Reading an antibody interface on an OmpR/PhoB-type domain

The binder covers a patch of helices, short strands and loops on an OmpR/PhoB-type domain-containing protein from Micromonospora. This surface mixes protruding arginines with exposed backbone and small hydrophobic spots. All structures and outcomes here come from computation, not experiment.

Target sequence: MALGRLVVDQQRQQVSWAGQVLPLTRLERDVLAALASPPLRVWTYQQLYERVWGADYLEDAAAVRSTVKRLRAKLRDANATVAVESARGVGYSLVDANSHGRH

Starting antibody Fv: VH: EVQLVESGGGLVQPDGSLRLSCAVSGYTSDRRYLYNWIRQTPGKGLEWVASVLDEYVKLYNPSVKGRITISRDGSKNTFYLQMNSLRAEDTAVYYCAKDEIYDGNLALAVWGQGTLVTVSS VL: DIQLTQSPSSLSASVGDRVTITCRASKSILEDGEDLLNWYQQKPGRAPKLLIYAADNLHSGVPSRFSGSGSGTDFTLTISSLQPEDFATYYCQQMYNERLTFGQGTKVEIK

The predicted pose of the binder on its target:
């Protein structure tokens, strides 16, 4: 699954930007892979938690928010043009930071 | 300017079913909006019922879970509330209300005028 | 779930009075530096009208005598000089962790 130059390789458990593997932890990789499947849709806190942590959501998004914070920092450090956008109170989506993929 | 119009209210017997509609006009943005059903009973305030963003994101008040389904007609700007197994406590004025989730406000800036649902006791 | 408790449930005031209504959340609703706490005005037989969003932002077209403040669990709506058209019921509302809740309302009546 890809948005822009982001590539998710499930077999190798890797995510790359512009051909370079991102230095993600397991949780960061799994959150990003979920958001990319498909991109642009909103994933609720519950949906992300249950998909990535594999447990019932206990109505506390702290783990998801903390992982997204670290993921955002790593995408920024890689100069990626994709971003994790907040739908405040609901969840997150993976978007093209330039809105329509313009360059 | 966006306008919301509810319809489908009326008198219904206990354990009956009813489908409410929220017609949206004046839609001028392809930004996603969270559409909400809010109800109000005499002597009680406002109570959130359900919200829909798209086919993936639907949110429900736990008090109505399993009896109520929110949905959207993708070819029309219309959102629905399907209510089953209706009870006297479901008697209320039902409002449709809208917000924009990507500007971070999550505020119900646009409301319809409401449709009355009466469940005969 | 988060409960919102408004105080007082009702009040009587005269035109020109300063009116303060509080809304207390059962736990903090502060998320990423922002409180998604909104205030609405409702007159009998009419739909609610948005006044304040995200705790302290005045919605377009709302008179400047209305203001909001607070953070975390404690929020306040203030009407600096009550006008005849301000006699209504006021509600706070929050969105947190996929749930919306409203306060029980505060009725403002003429003295």
């Amino acid at each position: 699954m890809a948005l822009g130059r982001l590539v998710v390789d499930q077999q190798r458990q890797q995510v790359s930007w512009a051909g370079q593997v991102l230095p993600l932890t397991r949780l960061e990789r799994d959150v990003l892979a979920a958001l990319a499947s498909p991109p642009l849709r909103v994933w609720t806190y519950q949906q992300l938690y249950e998909r990535v942590w594999g447990a019932d959501y206990l109505e506390d998004a702290a783990a998801v928010r903390s992982t997204v914070k670290r993921l955002r920092a790593k995408l920024r450090d890689a100069n990626a043009t994709v971003a994790v956008e907040s739908a405040r109170g609901v969840g997150y989506s993976l978007v093209d930071a330039n809105s329509h993929g313009r360059h | 300017e966006v306008q919301l119009v509810e319809s489908g209210g009326g008198l219904v017997q206990p354990d009956g079913s009813l489908r409410l509609s929220c017609a949206v006009s004046g839609y001028t943005s392809d930004r996603r909006y969270l559409y909400n059903w809010i109800r109000q009973t005499p002597g009680k305030g406002l109570e959130w019922v359900a919200s829909v963003l798209d086919e993936y994101v639907k949110l429900y008040n736990p008090s109505v879970k399993g009896r109520i389904t929110i949905s959207r007609d993708g070819s029309k700007n219309t959102f629905y509330l399907q209510m089953n197994s209706l009870r006297a406590e479901d008697t209320a004025v039902y409002y449709c209300a809208k917000d924009e989730i990507y500007d971070g406000n999550l505020a119900l800036a646009v409301w319809g005028q409401g449709t009355l649902v009466t469940v005969s006791s | 779930d988060i409960q919102l408790t408004q105080s007082p449930s009702s009040l009587s005031a005269s035109v020109g009075d300063r009116v303060t209504i509080t809304c207390r959340a059962s736990k903090s609703i502060l998320e990423d530096g922002e409180d998604l706490l909104n205030w609405y005005q409702q007159k009998p037989g009419r739909a609610p009208k948005l006044l304040i969003y995200a705790a302290d932002n005045l919605h377009s077209g709302v008179p400047s005598r209305f203001s909001g403040s607070g953070s975390g669990t404690d929020f306040t709506l203030t009407i600096s000089s009550l006008q005849p058209e301000d006699f209504a019921t006021y509600y706070c509302q929050q969105m947190y962790n996929e749930r919306l809740t409203f306060g029980q309302g505060t009725k403002v009546e003429i003295k």

Heavy- and light-chain residues carry the prefixes H: and L:, and target residues carry none. Numbering is sequential along each chain, not by an antibody scheme. Initially, CDR-H2 lies against Arg41, Val42, Thr44 and Gln47, CDR-H3 meets Arg88, and the light chain reaches Tyr45, Gln46, Glu59, Arg65 and the Arg88–Val90 stretch. Each candidate is built on and compared with the template, the leading design at that point.

Do H:Y56E and L:R99Y weaken or strengthen binding?

Result: They are predicted to weaken it. In CDR-H2, H:Glu56 replaces the ring's contact with Arg41 by a salt bridge and keeps the backbone hydrogen bond to Gln47. In CDR-L3, L:Tyr99 loses the arginine's salt bridge to Glu59. The new charge pair apparently cannot repay these losses, and the template stays.

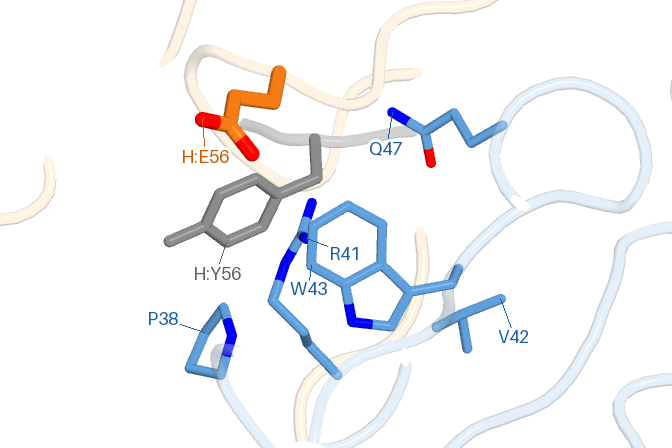
H:Y56E near Arg41 and Gln47, with the old side chain gray, the new one orange and target residues blue. Only one of the repeated predictions is pictured each time, with dashes for its possible hydrogen bonds; only those that persist from model to model count as bonds in the text.

How does the candidate with H:L59N and L:R99W bind compared with the template?

Result: It is predicted to bind much more weakly. It cannot be placed reliably, so its contacts are unknown. H:Leu59 only grazes Thr44 in the template, whereas L:Arg99 pairs with Glu59, and tryptophan, like tyrosine, cannot supply that positive charge.

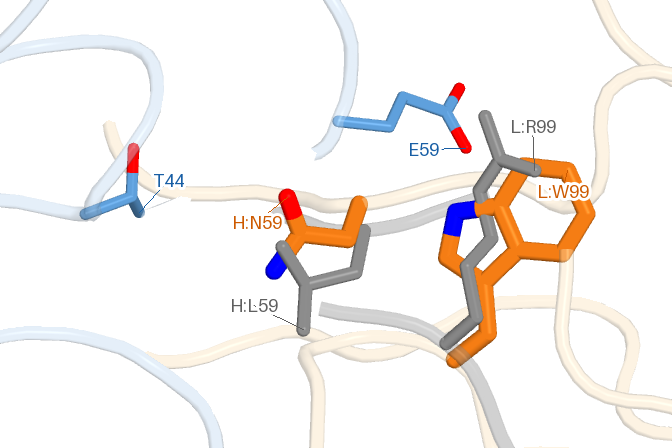
L:R99W and H:L59N laid onto the earlier pose, beside Thr44 and Glu59.

In which direction do H:V57L and H:Y102F shift affinity?

Result: Downward; predicted affinity drops sharply. H:Leu57 keeps the valine's contacts with Val42 and Thr44 and adds Val90, while H:Phe102 in CDR-H3 newly reaches Val42 and Glu85. These contacts do not explain the decline; touching more of the target is no guarantee of improvement.

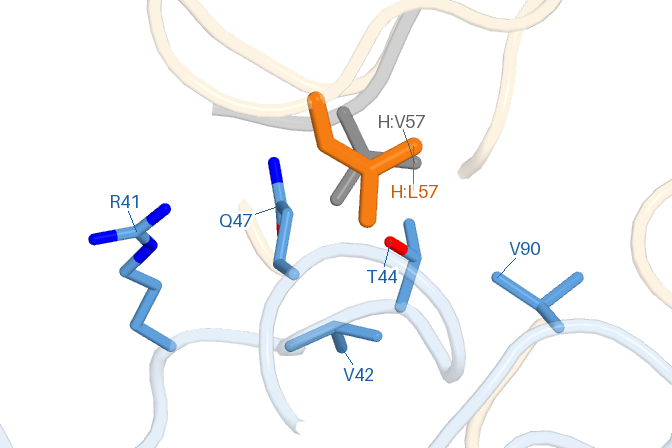
H:V57L among Val42, Thr44 and Val90.

Are H:G104L and L:Y96G neutral as far as binding goes?

Result: Yes, they are predicted to be about neutral. H:Leu104 rests against Ala87, where glycine only skims Arg88. L:Gly96 gives up the tyrosine's faint contact with Arg65. Neither original residue grips firmly in this template, which may explain the tolerance. Neither substitution is kept.

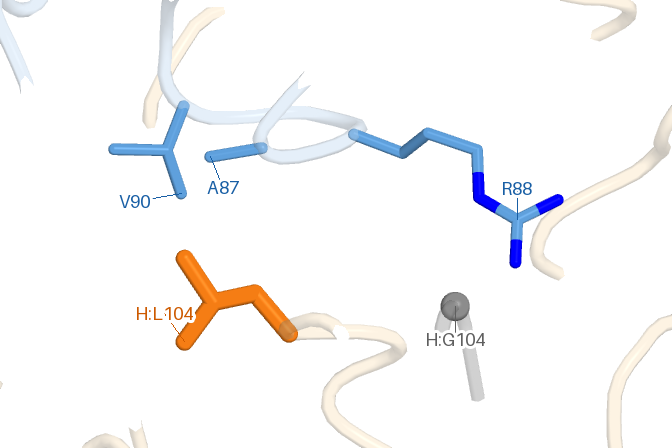
H:G104L near Ala87 and Arg88, with the old binder laid onto the new pose.

Is the candidate with H:D99S and H:Y102F predicted to bind more strongly?

Result: Yes, it appears to, and it becomes the template. Neither CDR-H3 position touches the target steadily, before or after. Nearby, however, H:Asp103 and H:Gly104 gain backbone hydrogen bonds with Arg88, and H:Leu106 meets Ala87, although some contacts with Val42, Thr44 and Gly89 fade. Removing a charge and a hydroxyl may let the loop settle differently, but neither substitution can be credited alone.

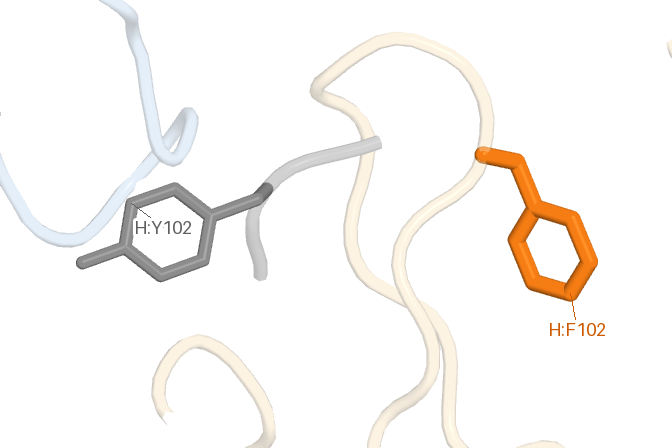
H:Y102F with the old binder laid onto the new pose and no target residue close enough to draw.

Do H:R32S and H:Y56D strengthen or weaken binding?

Result: They greatly weaken predicted binding. H:Ser32 in CDR-H1 loses only glancing contacts, but the short H:Asp56 neither covers Arg41 nor keeps the bond to Gln47. Across the interface, L:Tyr96 and L:Asn97 lose hydrogen bonds that they make to Arg65 in this template. New salt bridges to Arg41 and Glu85 from other residues evidently do not compensate.

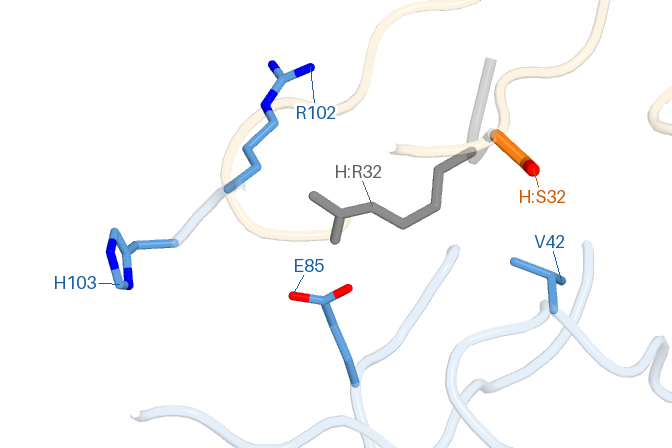
H:R32S near Val42, Glu85, Arg102 and His103.

How does the candidate with H:Y56E and L:E31Y compare with the template?

Result: It is expected to bind far more weakly. H:Glu56 keeps the Gln47 bond but loses the contact with Arg41. In CDR-L1, L:Tyr31 still hydrogen-bonds to Tyr45 and adds Tyr92, yet cannot form the glutamate's salt bridge with Arg65. L:Tyr96 also lets go of Arg65, suggesting that this arginine is better served by an acidic partner.

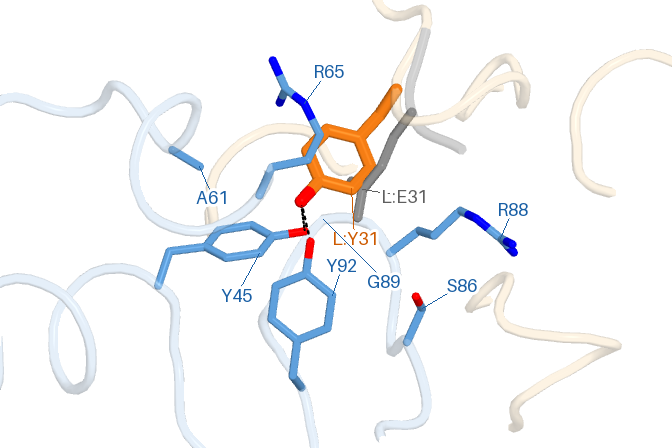
L:E31Y among Tyr45, Arg65, Arg88 and Tyr92.

Which way do H:L106I and L:E98F move affinity?

Result: Downward; affinity is predicted to fall. H:Ile106 keeps Arg88 but loses Ala87, and H:Gly104 and H:Asn105 lose their hydrogen bonds to Arg88. L:Phe98 retains the backbone bond to Gly89, but its ring cannot accept the glutamate's hydrogen bonds from the backbone of Tyr45 and Gln46. Either substitution could be responsible.

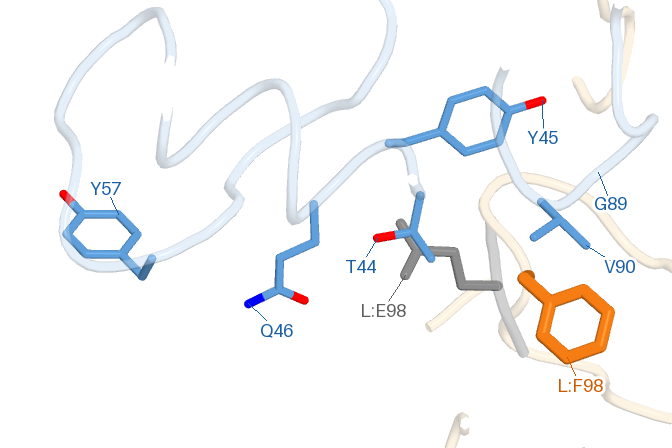
L:E98F beside Tyr45, Gln46, Gly89 and Val90.

Is the combination of H:N105Q, L:M95L, L:Y96L and L:E98W neutral for binding?

Result: No, it is predicted to be strongly detrimental, and no dependable pose emerges. In the template, H:Asn105 bonds to Arg88, L:Met95 touches Val90, L:Tyr96 holds Arg65, and L:Glu98 binds the backbone of Tyr45 and Gln46. Changing so much of CDR-L3 together may spoil its fit.

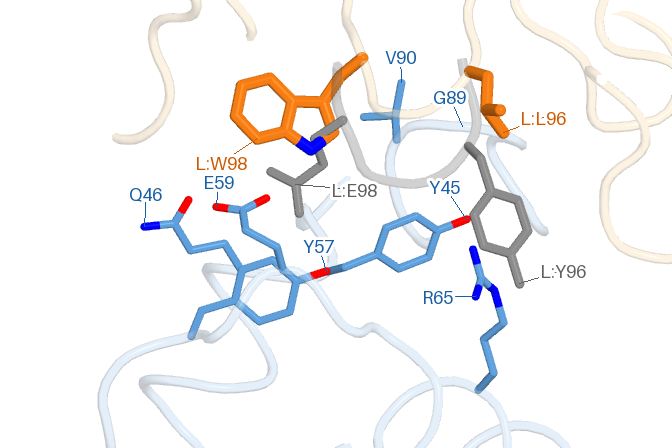
L:E98W and L:Y96L near Tyr45, Gln46, Arg65 and Gly89.

Is the candidate with H:Y56V and H:L59V predicted to bind more strongly?

Result: No, it appears to bind much more weakly. H:Val56 only brushes Arg41 and Gln47, H:Val59 loses a marginal contact with Thr44, and L:Tyr96 loosens from Arg65. Valine, like the acids tried at H:56, lacks a broad ring to lay against Arg41, a plausible shared cause.

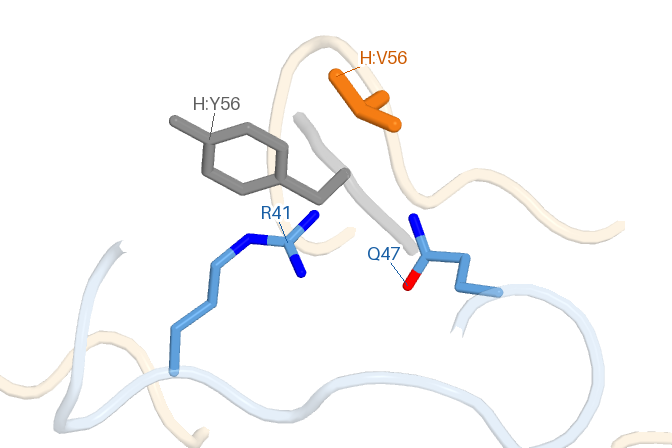
H:Y56V beside Arg41 and Gln47.

Do H:D30N, H:R31S, H:N105T and L:E98M weaken or strengthen binding?

Result: Neither; predicted binding is steady, and the template stays. The CDR-H1 positions make no lasting contact either way, while H:Thr105 and its neighbours lose hydrogen bonds to Arg88. L:Met98 forfeits the glutamate's side-chain bonds but nestles among Thr44, Tyr45, Gln46, Tyr57 and Val90. A flexible chain may make up in fit what the rigid aromatics cannot.

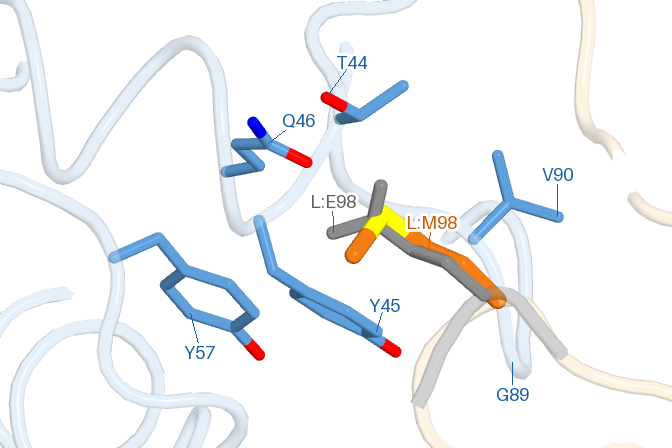
L:E98M among Thr44, Tyr45, Gln46, Tyr57 and Val90.

How does the candidate with H:L34F, L:L36R, L:M95I and L:N97S bind relative to the template?

Result: It is predicted to bind far more weakly. H:Phe34 gains contact with Val42 and Val90, and L:Ile95 shifts from Val90 to Gly89. The shorter L:Ser97 loses hydrogen bonds to Arg65 and the Glu59 backbone, while L:Arg36 replaces a leucine against Arg88 with a like charge. Both are plausible costs, as is the lost salt bridge between L:Asp32 and Arg72.

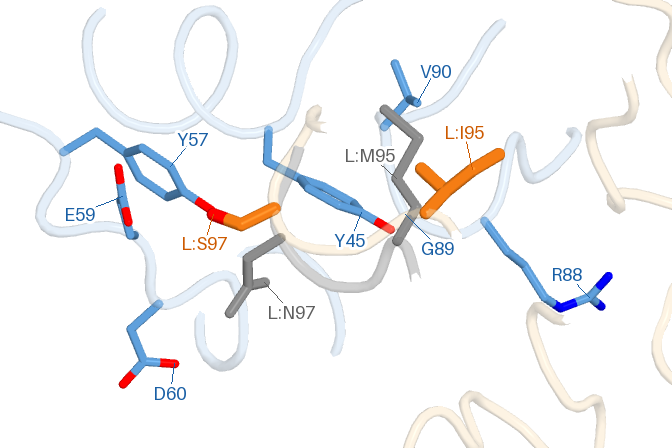
L:N97S and L:M95I near Tyr57, Glu59, Gly89 and Val90.

In which direction do H:R31Y and L:D32L shift affinity?

Result: Downward; computed affinity drops steeply. H:Tyr31, replacing an arginine with no stable contact, lies against Leu40, Arg41 and Val42 and hydrogen-bonds to Glu85. L:Leu32 loses the aspartate's salt bridge to Arg72, and H:Asn105 releases Arg88. The lost polar contacts probably outweigh the added ones.

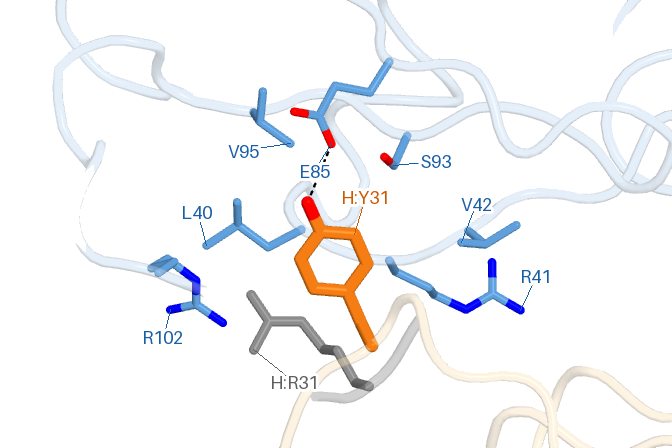
H:R31Y beside Leu40, Arg41, Val42 and Glu85.

Are H:D30N and H:A109D neutral for binding?

Result: Yes, about neutral in the prediction, and they are not adopted. H:Asn30 merely grazes His103, and H:109 stays off the target. CDR-H3 trades hydrogen bonds to Arg88 for contacts with Ala87 and Val42, suggesting that it has comparably good arrangements.

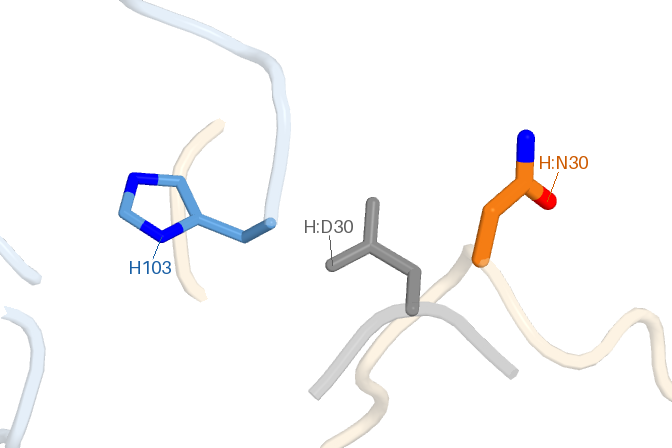
H:D30N near His103, with the old binder laid onto the new pose.

Is the candidate with H:Y33R, H:I101T, H:G104L and L:N97Y predicted to bind more strongly?

Result: No, it appears to bind more weakly. H:33 and H:101 make marginal contacts at most. H:Leu104, tolerated earlier, now gives up the backbone bond to Arg88 that glycine makes in this template. L:Tyr97 still bonds to Arg65 and adds contact with Tyr45 and Ala61, but loses the Glu59 backbone. The added bulk may suit these loops poorly.

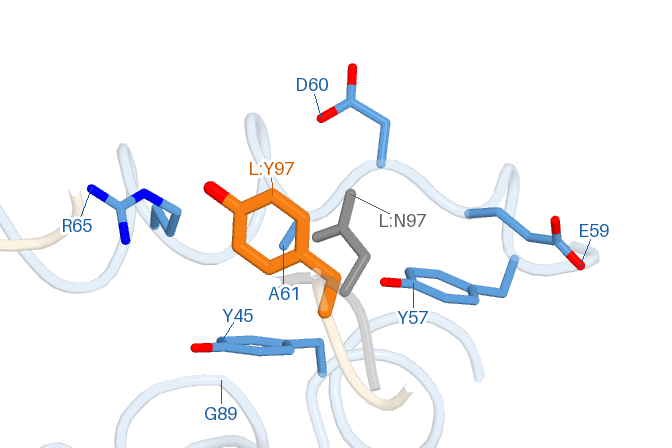
L:N97Y among Tyr45, Glu59, Ala61 and Arg65.

Do H:R31V and H:R32D strengthen or weaken binding?

Result: Neither; predicted binding holds, and the template is retained. H:31 stays clear of the target, and H:32 exchanges light touches around Val42 and Glu85 for one with Leu40. Tolerance of a charge reversal suggests that H:Arg32 matters little, pointing to H:Y56D as the likelier cause of the earlier loss alongside H:R32S.

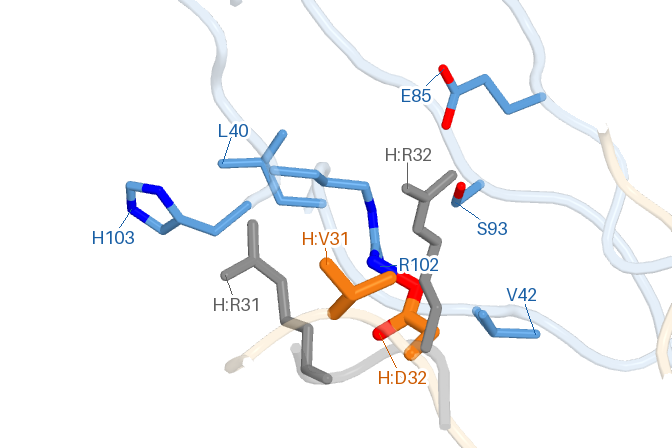
H:R32D and H:R31V near Leu40, Val42 and Glu85.

How does the candidate with H:I101V, H:L108M, L:L30I and L:M95L compare with the template?

Result: It is predicted to bind more tightly and becomes the template. Of the new residues, only L:Leu95 touches the target steadily, adding Gly89 to the methionine's contact with Val90. L:Glu31 gains a hydrogen bond to Tyr92, L:Asp32 meets Arg88, and L:Asn97 closes on Glu59. These conservative hydrophobic substitutions may refine loop shape while sparing the polar contacts, though their separate shares are unknown.

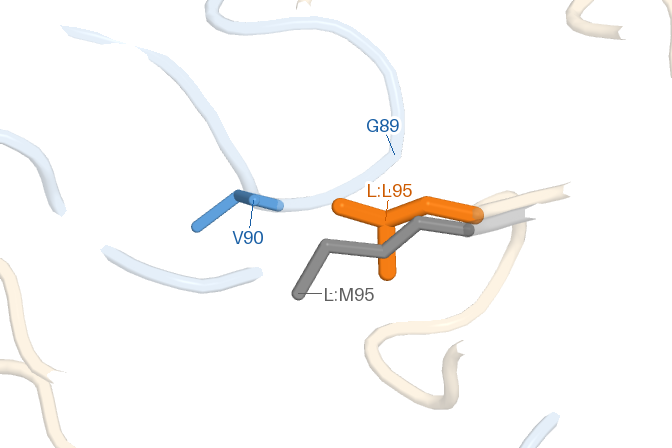
L:M95L beside Gly89 and Val90.

This candidate is the best overall and is predicted to bind far better than the starting design, with a confidently modelled interface. It carries H:D99S, H:I101V, H:Y102F, H:L108M, L:L30I and L:M95L.

Final sequences: VH: EVQLVESGGGLVQPDGSLRLSCAVSGYTSDRRYLYNWIRQTPGKGLEWVASVLDEYVKLYNPSVKGRITISRDGSKNTFYLQMNSLRAEDTAVYYCAKSEVFDGNLAMAVWGQGTLVTVSS VL: DIQLTQSPSSLSASVGDRVTITCRASKSIIEDGEDLLNWYQQKPGRAPKLLIYAADNLHSGVPSRFSGSGSGTDFTLTISSLQPEDFATYYCQQLYNERLTFGQGTKVEIK

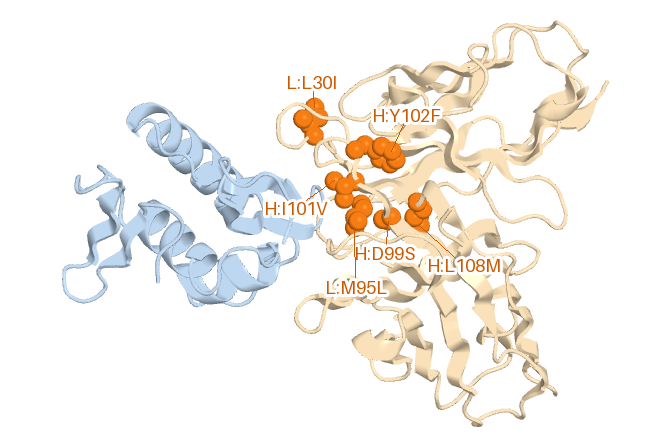
The final complex, with the target pale blue, the binder pale orange and side chains that differ from the start as orange spheres.

The predictions favor a light chain that complements the target's charges: acids at L:31 and L:32 for Arg65, Arg72 and Arg88, and arginine at L:99 for Glu59. L:Tyr96 and L:Asn97 supply hydrogen bonds to Arg65. L:98 suits glutamate for the backbone of Tyr45 and Gln46, with methionine apparently tolerated, while leucines at L:36 and L:95 cover Arg88 through Val90.

On the heavy chain, they favor tyrosine at H:56 against Arg41, valine at H:57 against Val42 and Thr44, and a CDR-H3 that hydrogen-bonds to Arg88 through H:Asp103, H:Gly104 and H:Asn105. Because substitutions always come in groups, these preferences are inferences. The predictions argue against removing the light chain's salt bridges, shrinking H:Tyr56, placing aromatics at L:98 or adding positive charge beside Arg88, and lean toward modest substitutions that support the existing contacts.